# Designing a minibinder for an aminomethyltransferase folate-binding domain

The surface this binder covers combines a loop near the target's N-terminus, a short helix, several strands and the C-terminal tail. Much of it is nonpolar, with charged side chains scattered around it. The target is an aminomethyltransferase folate-binding domain-containing protein from a marine sediment metagenome, and its sequence may represent just one domain.

Target sequence: MATTAITPTPLVRDVVSADILDAAGTVATTPSDGWVIAAPVGPDVDLLLKFLVDATGDTITIKAGDRPPSHLSGLGDLALVLAASDVRYIMVEKGRFLQDDGTFLVVCTDAGTTCYAFTIPKIL

Starting design, a 66-residue minibinder: GPEEEVEAERSFLRSFLERAAEELASAGNGSDVNLVAQMQAIVEEEESARALEDLKQIFRRALRSQ

The predicted pose of the binder on its target:
Amino acid sequence: MATTAITPTPLVRDVVSADILDAAGTVATTPSDGWVIAAPVGPDVDLLLKFLVDATGDTITIKAGDRPPSHLSGLGDLALVLAASDVRYIMVEKGRFLQDDGTFLVVCTDAGTTCYAFTIPKIL
Amino acid sequence: GPEEEVEAERSFLRSFLERAAEELASAGNGSDVNLVAQMQAIVEEEESARALEDLKQIFRRALRSQ
Repeated sequence: MATTAITPTPLVRDVVSADILDAAGTVATTPSDGWVIAAPVGPDVDLLLKFLVDATGDTITIKAGDRPPSHLSGLGDLALVLAASDVRYIMVEKGRFLQDDGTFLVVCTDAGTTCYAFTIPKIL
Repeated sequence: GPEEEVEAERSFLRSFLERAAEELASAGNGSDVNLVAQMQAIVEEEESARALEDLKQIFRRALRSQ
């Protein structure tokens, strides 16, 4: 197993912002083992993912979480079919996708795909 | 062309975020103005129309009450 760990770059309130444009994208060491992404701290913060796909295209799978709410139970994994050279963003719903160990698991099929992770606070 | 599509999407999202920042500032919500500035930085660096469309939906939802 050769998972690739990502610590998200936070988008934040009430502090001097880190330079979010310096966030580095990460390729998975082994696509089928994928990325393990640290969960955002706190209930009011979500995960935002960006994928850069190479000329091959890719299928990204966000693995279903261990304890989905009852109304999301049975939805399973989310598969995203991305065209060659696509750039896509997706917001990841914690309840549906969070693993018991406090991470998100994302796998892919193409070694050329780059993943960036950010956290975004909910604005009320 | 593709460049025109990218700039059209960026222009829409730029205007949306500028308006959101103005509304948050006039309501005295300075901390959320900083968050919007970070969103603006992402939008200005993005070169893909598809990605800008994704960001439009994501940021509109994030800036509206649930």

Every structure and effect described here is a prediction, and none rests on a binding measurement. The binder's second helix lies along the target's loop and short helix, while its third follows the strand around target Y89. Each round modifies the current lead and is compared with it. Residues belong to the binder unless labelled as the target's.

## The target's loop and tail

Round 1 makes D32->E + A62->I + Q66->K. D32 forms a salt bridge with target R13, A62 grazes target I120 and I123, and Q66 rests on target L124. The set is predicted to be tolerated, ranking about the same, and the starting design remains the lead. I62 packs against target M91, I120 and I123, but E32 loses the salt bridge and K66 finds no steady partner. Gains and losses may cancel.

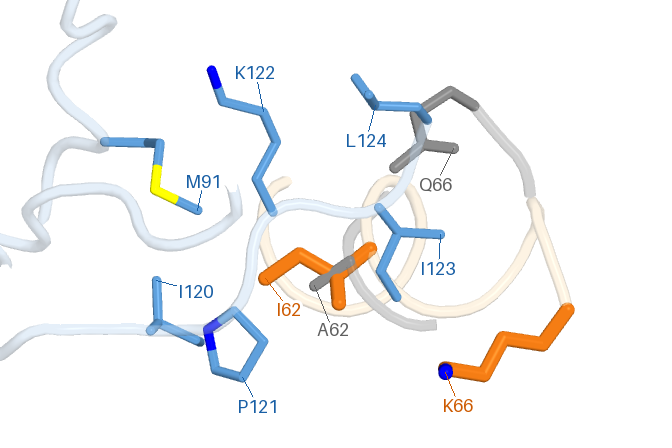
A62->I and Q66->K, with old side chains in gray, new ones in orange and target residues, including M91, I120, I123 and L124, in blue. Dashes in these pictures mark polar contacts in a single prediction; the description keeps to bonds found in a majority of the models.

Round 2 tries S31->N + Q66->R, where S31 lies against target D14 and Q66 against target L124. The ranking is essentially unchanged, so neither is kept. N31 touches both target R13 and D14, and R66 adds hydrogen bonds to the backbone of target I123 and L124. Such peripheral bonds may earn little because water competes for them.

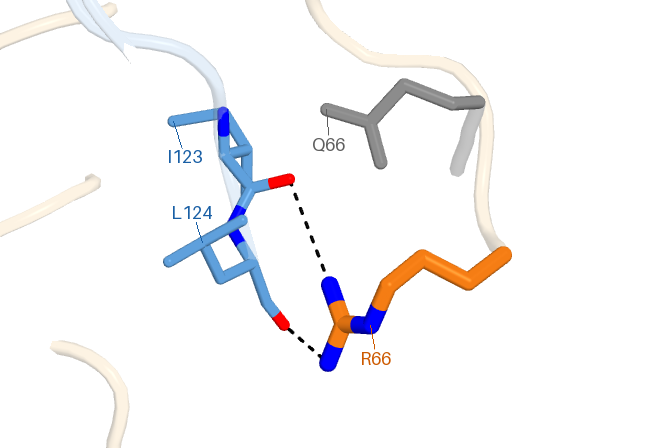
Q66->R beside target I123 and L124, with the old binder superposed on the new pose.

In round 3, E18->R + S31->G changes a first-helix residue with no steady target contact, along with the serine on target D14. This variant ranks far lower and is dropped. No reliable bound arrangement emerges, so contacts cannot explain the result.

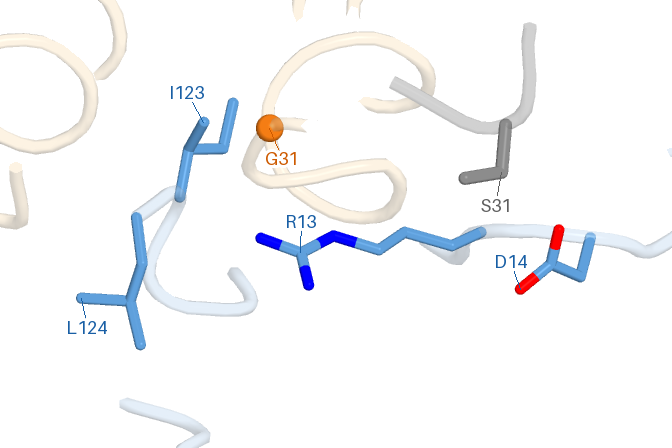
S31->G near target R13 and D14, with the variant overlaid on the earlier pose.

## The short helix and the central strand

Round 4 combines S31->G + A41->M + A51->G. Beforehand, S31 touches target D14 and A41 touches target L21, while A51 packs against target V87 and Y89 and makes a backbone hydrogen bond with that valine. The combination is predicted to be strongly advantageous, and all three substitutions enter the current lead.

M41 now spans target I20 and L21, a nonpolar patch that plausibly suits a long, flexible side chain. G51 keeps only the backbone bond, and G31 merely brushes target R13. Elsewhere, Q38 gains a hydrogen bond to the backbone of target V15 and L35 reaches target V12, while F59 loosens from target I120. No single substitution can be credited, but S31->G alone evidently does not account for round 3.

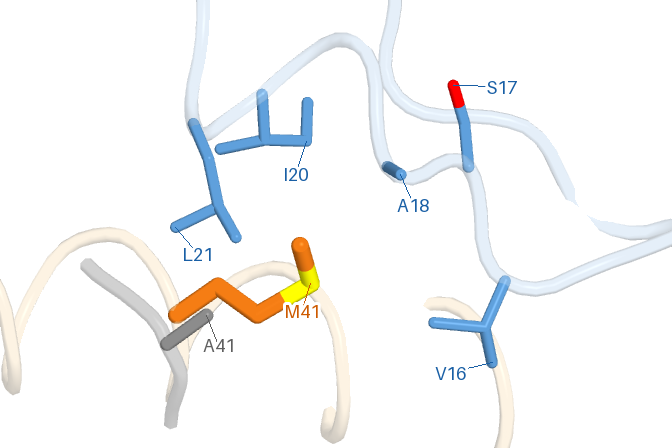
A41->M beside target I20 and L21.

Round 5 introduces D32->N + N34->E + L55->F. In the current lead, D32 pairs with target R13 and touches target I123, N34 hydrogen-bonds to that arginine's backbone, and L55 sits on target Y89. The predicted effect is severely damaging, and the lead stays. Placement of the variant is uncertain. Losing the charge at 32, losing the amide at 34 or crowding the tyrosine could each contribute.

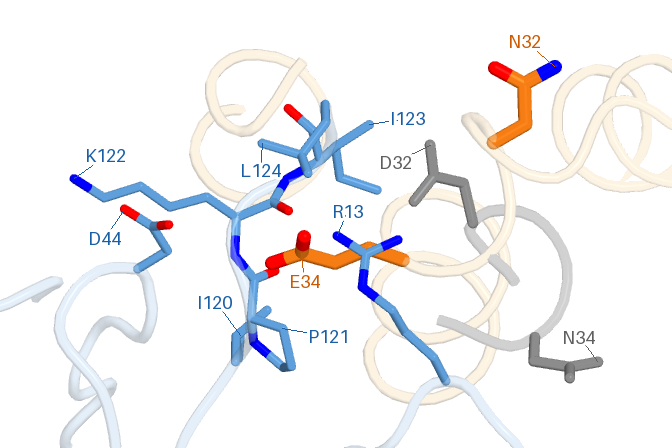
D32->N and N34->E near target R13 and I123, overlaid on the earlier pose.

Round 6 is Q38->E + E46->A + D54->Q. Q38 nestles among target L11, V16 and I20 and hydrogen-bonds to the backbone of target V12 and V15. E46 and D54 form salt bridges with target K50 and R88 respectively, and both hydrogen-bond to target Y89. Ranking far lower, the variant is set aside. It has no dependable pose, perhaps because both salt bridges are removed while a charge enters nonpolar surroundings.

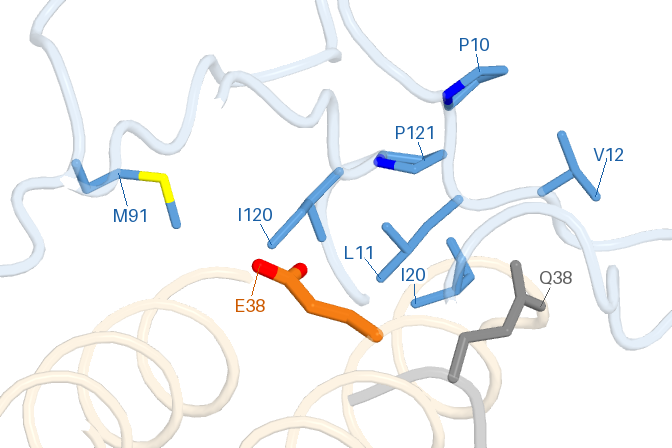
Q38->E near target L11, V12 and I20, overlaid on the earlier pose.

Round 7 pairs Q38->E + L55->I, altering the same loop-binding glutamine and the leucine on target Y89. This too is predicted to be heavily damaging and is discarded, with no convincing complex. Glutamate cannot donate hydrogen bonds to backbone carbonyls as glutamine can, which would fit both Q38->E variants. The branched isoleucine may also fit poorly.

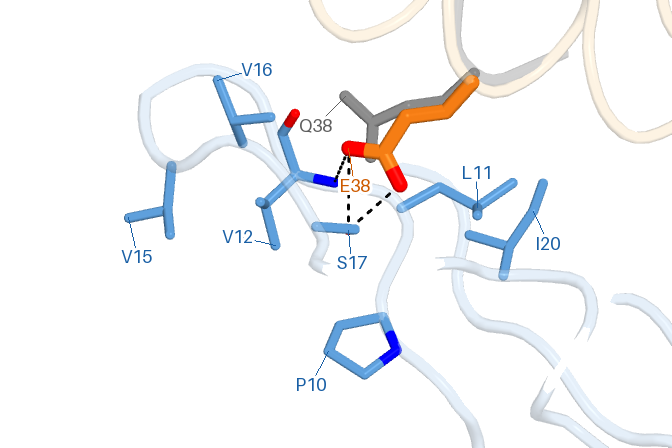
Q38->E beside target V12, V15 and neighbouring loop residues.

## The nonpolar face of the binder's second helix

Round 8 makes S15->G + L35->V + M41->E. S15 has no steady target partner, L35 bridges target L11, V12 and R13 to target P121 and I123, and M41 covers target I20 and L21. The design ranks much lower and is not retained. The binder shifts, none of the new residues holds a contact, and N34 and Q38 lose backbone bonds to the target loop. Valine is probably too short, and glutamate too polar, for these sites.

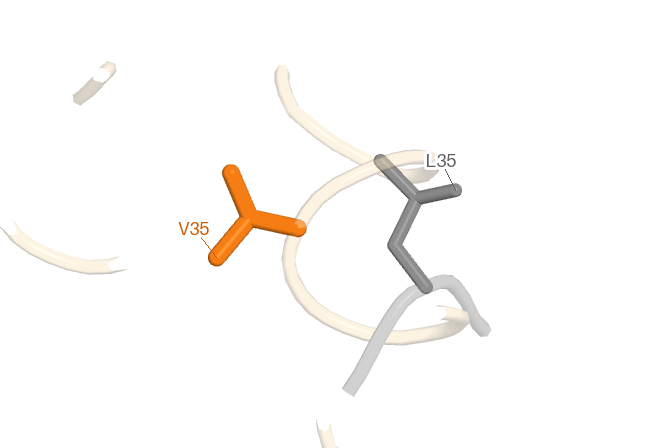
L35->V with the old binder superposed on the new pose and no target residue near enough to draw.

Round 9 applies M41->I + L55->F to the residues lying on target I20 and L21 and on target Y89. A large drop in rank leaves the lead in place, and the variant cannot be docked with confidence. Both replacements are hydrophobic, which suggests that shape matters at one or both sites.

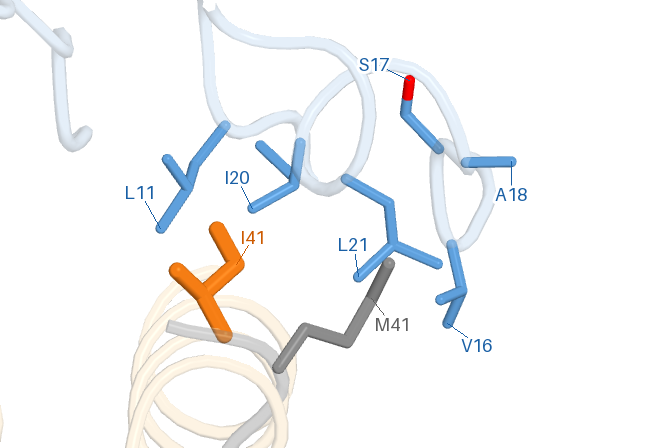
M41->I near target I20 and L21, overlaid on the earlier pose.

In round 10, M41->F + F59->M replaces that same methionine and a phenylalanine that only skims target I120. The pair is predicted to be very damaging and is left behind. F41 makes only glancing contact with target V16 and I20, M59 has no steady partner, and L35 slips off target V12 and R13. A rigid ring may be unable to settle where methionine does, although position 59 could also affect the binder's fold.

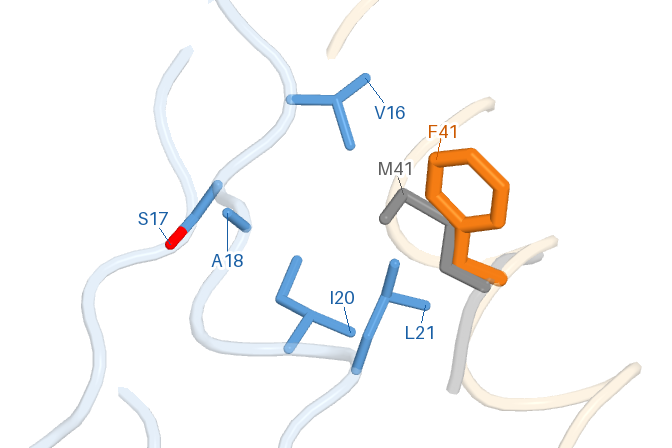
M41->F beside target V16, I20 and L21.

Round 11 tests D32->G + L35->Y + I42->M. D32 pairs with target R13, L35 bridges the target's loop and tail, and I42 packs against target L11, I20, Y89 and F118. The result ranks far below the current lead, which stands. G32 loses its contacts, Y35 touches only target I120, P121 and I123, and M42 leaves target L11 and Y89 while reaching target L48. A weakened hold on the loop is a likely cause.

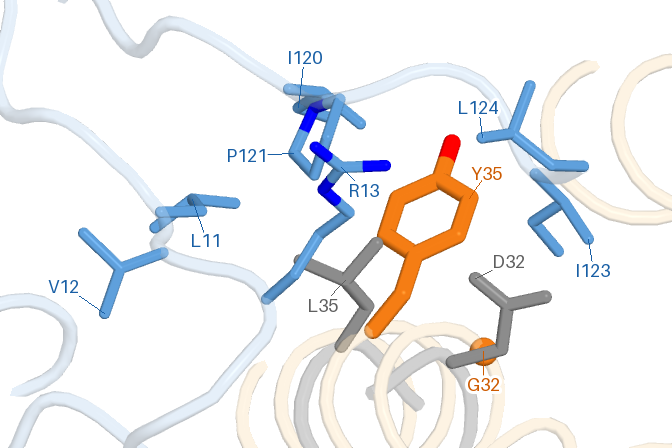
L35->Y and D32->G among target L11, R13, P121 and I123.

## Polar positions along the strand and rim

Round 12 brings E46->D + R50->F + D54->V, at residues that form salt bridges with target K50, D86 and R88 respectively. The change is predicted to be highly damaging and is not adopted. No trustworthy pose results. Shortening one charged side chain and making the others nonpolar probably leaves the target's charges poorly matched.

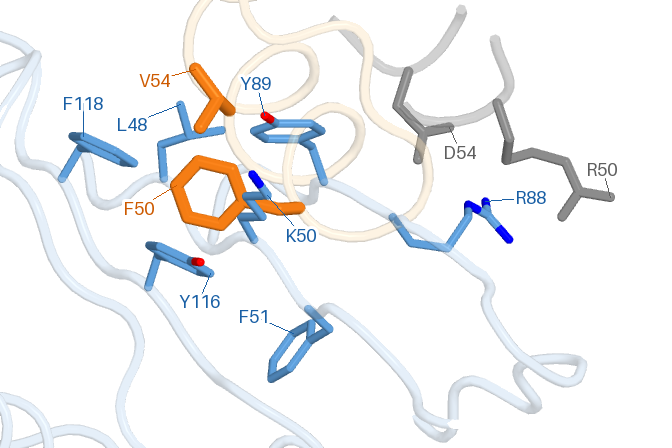
D54->V and R50->F near target K50, R88 and Y89, overlaid on the earlier pose.

Round 13 makes A37->K + E53->R. A37 touches target V16, and E53 has no steady target contact. This design ranks higher and becomes the current lead. K37 still lies on target V16 and R53 still has no partner, so the contacts do not explain the gain. Added positive charge might complement this acidic target at longer range.

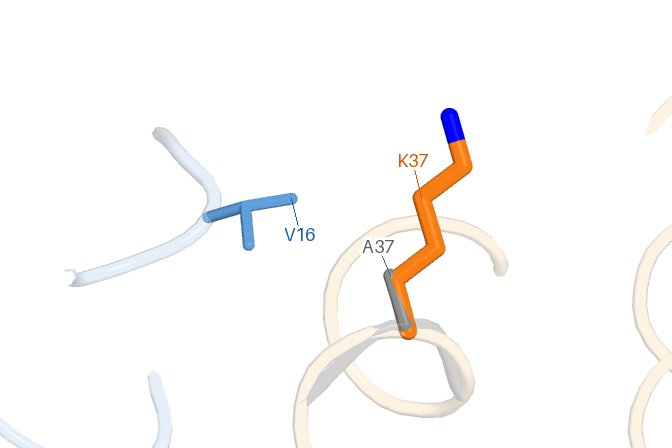
A37->K next to target V16.

Round 14 tries E45->A + R50->Q, where E45 rests on target L21 and R50 pairs with target D86 while touching target R88. Both together are predicted to be tolerated, with a similar rank, and the lead is unchanged. A45 hardly reaches target L21, and Q50 keeps only the contact with target R88. The salt bridge to target D86 therefore looks dispensable, pointing suspicion in round 12 toward positions 46 and 54 or the phenylalanine itself.

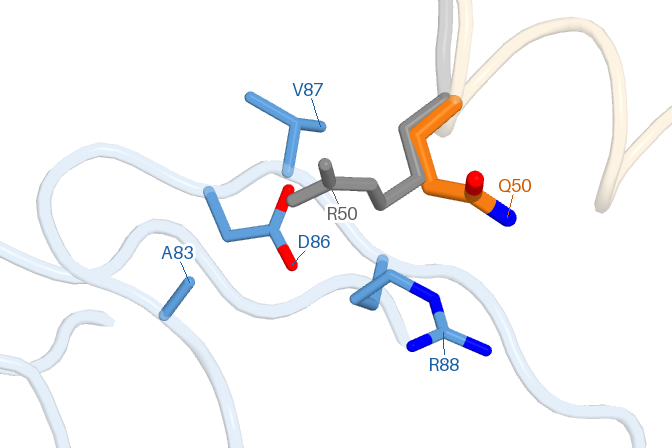
R50->Q near target D86 and R88.

Round 15 combines E46->A + S48->E + Q66->S. E46 engages target K50 and Y89, S48 sits against target V87, and Q66 grazes the target's tail. The variant ranks far lower and is not kept, and its binding mode is unresolved. Since position 66 changed without cost earlier, the substitutions at 46 and 48 are the likelier causes.

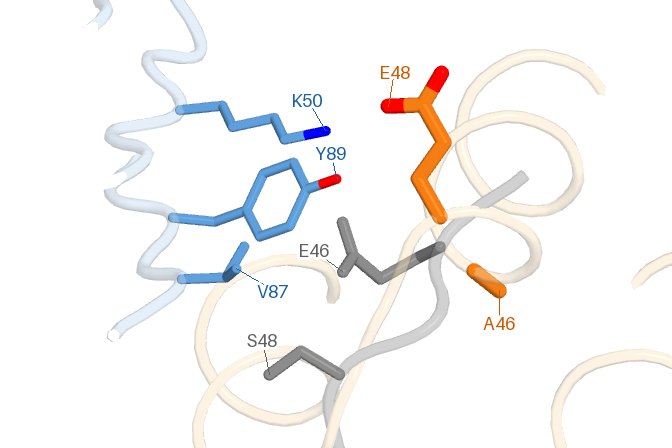
E46->A and S48->E near target K50, V87 and Y89, overlaid on the earlier pose.

Round 16 makes Q38->A + S48->D + L55->Y, at residues contacting the target's loop, its V87 and its Y89 respectively. The prediction is strongly damaging, so the lead holds. No credible complex is found. Alanine cannot supply the glutamine's hydrogen bonds, though the new charge or the larger ring could be equally responsible.

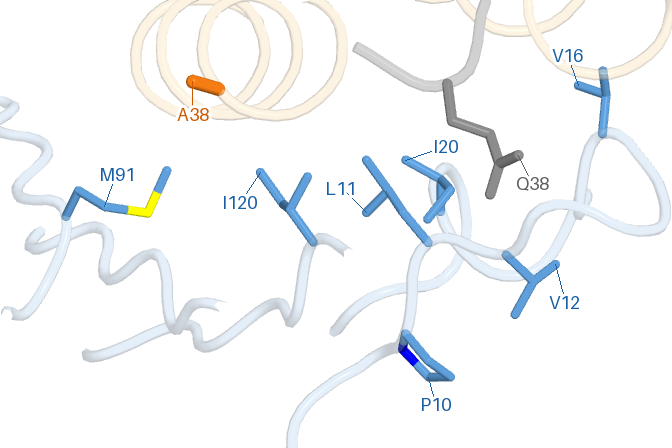
Q38->A near target L11, V12 and V16, overlaid on the earlier pose.

## What this target wants from a binder

The best design is the one from round 13, carrying S31->G + A37->K + A41->M + A51->G + E53->R. It ranks far higher than the start and has a confidently predicted interface.

Final sequence: GPEEEVEAERSFLRSFLERAAEELASAGNGGDVNLVKQMQMIVEEEESARGLRDLKQIFRRALRSQ

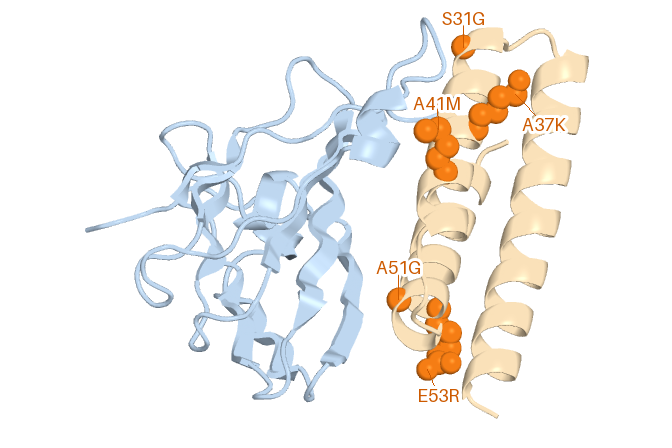
The final complex, with the target in pale blue, the binder in pale orange and side chains that differ from the start as orange spheres.

The predictions favor well-fitted, nonaromatic hydrophobic side chains at the center: L35 between the target's loop and tail, M41 over target I20 and L21, I42 against target L11 and F118, and L55 on target Y89. I58, never varied, adds packing along the strands.

They also favor amides at N34 and Q38 for bonding to the target loop's backbone, and acids at D32, E46 and D54 facing target R13, K50 and R88. The best design has a small serine at 48, glycines at 31 and 51, and basic residues at 37 and 53. Positions 45, 50, 62 and 66 appear more permissive.

The changes to avoid, according to these predictions, are replacing Q38, E46 or M41, putting aromatic rings at 35 or 55, and placing an acid at 48. Because substitutions always came in groups, these are recurring or plausible patterns rather than isolated effects.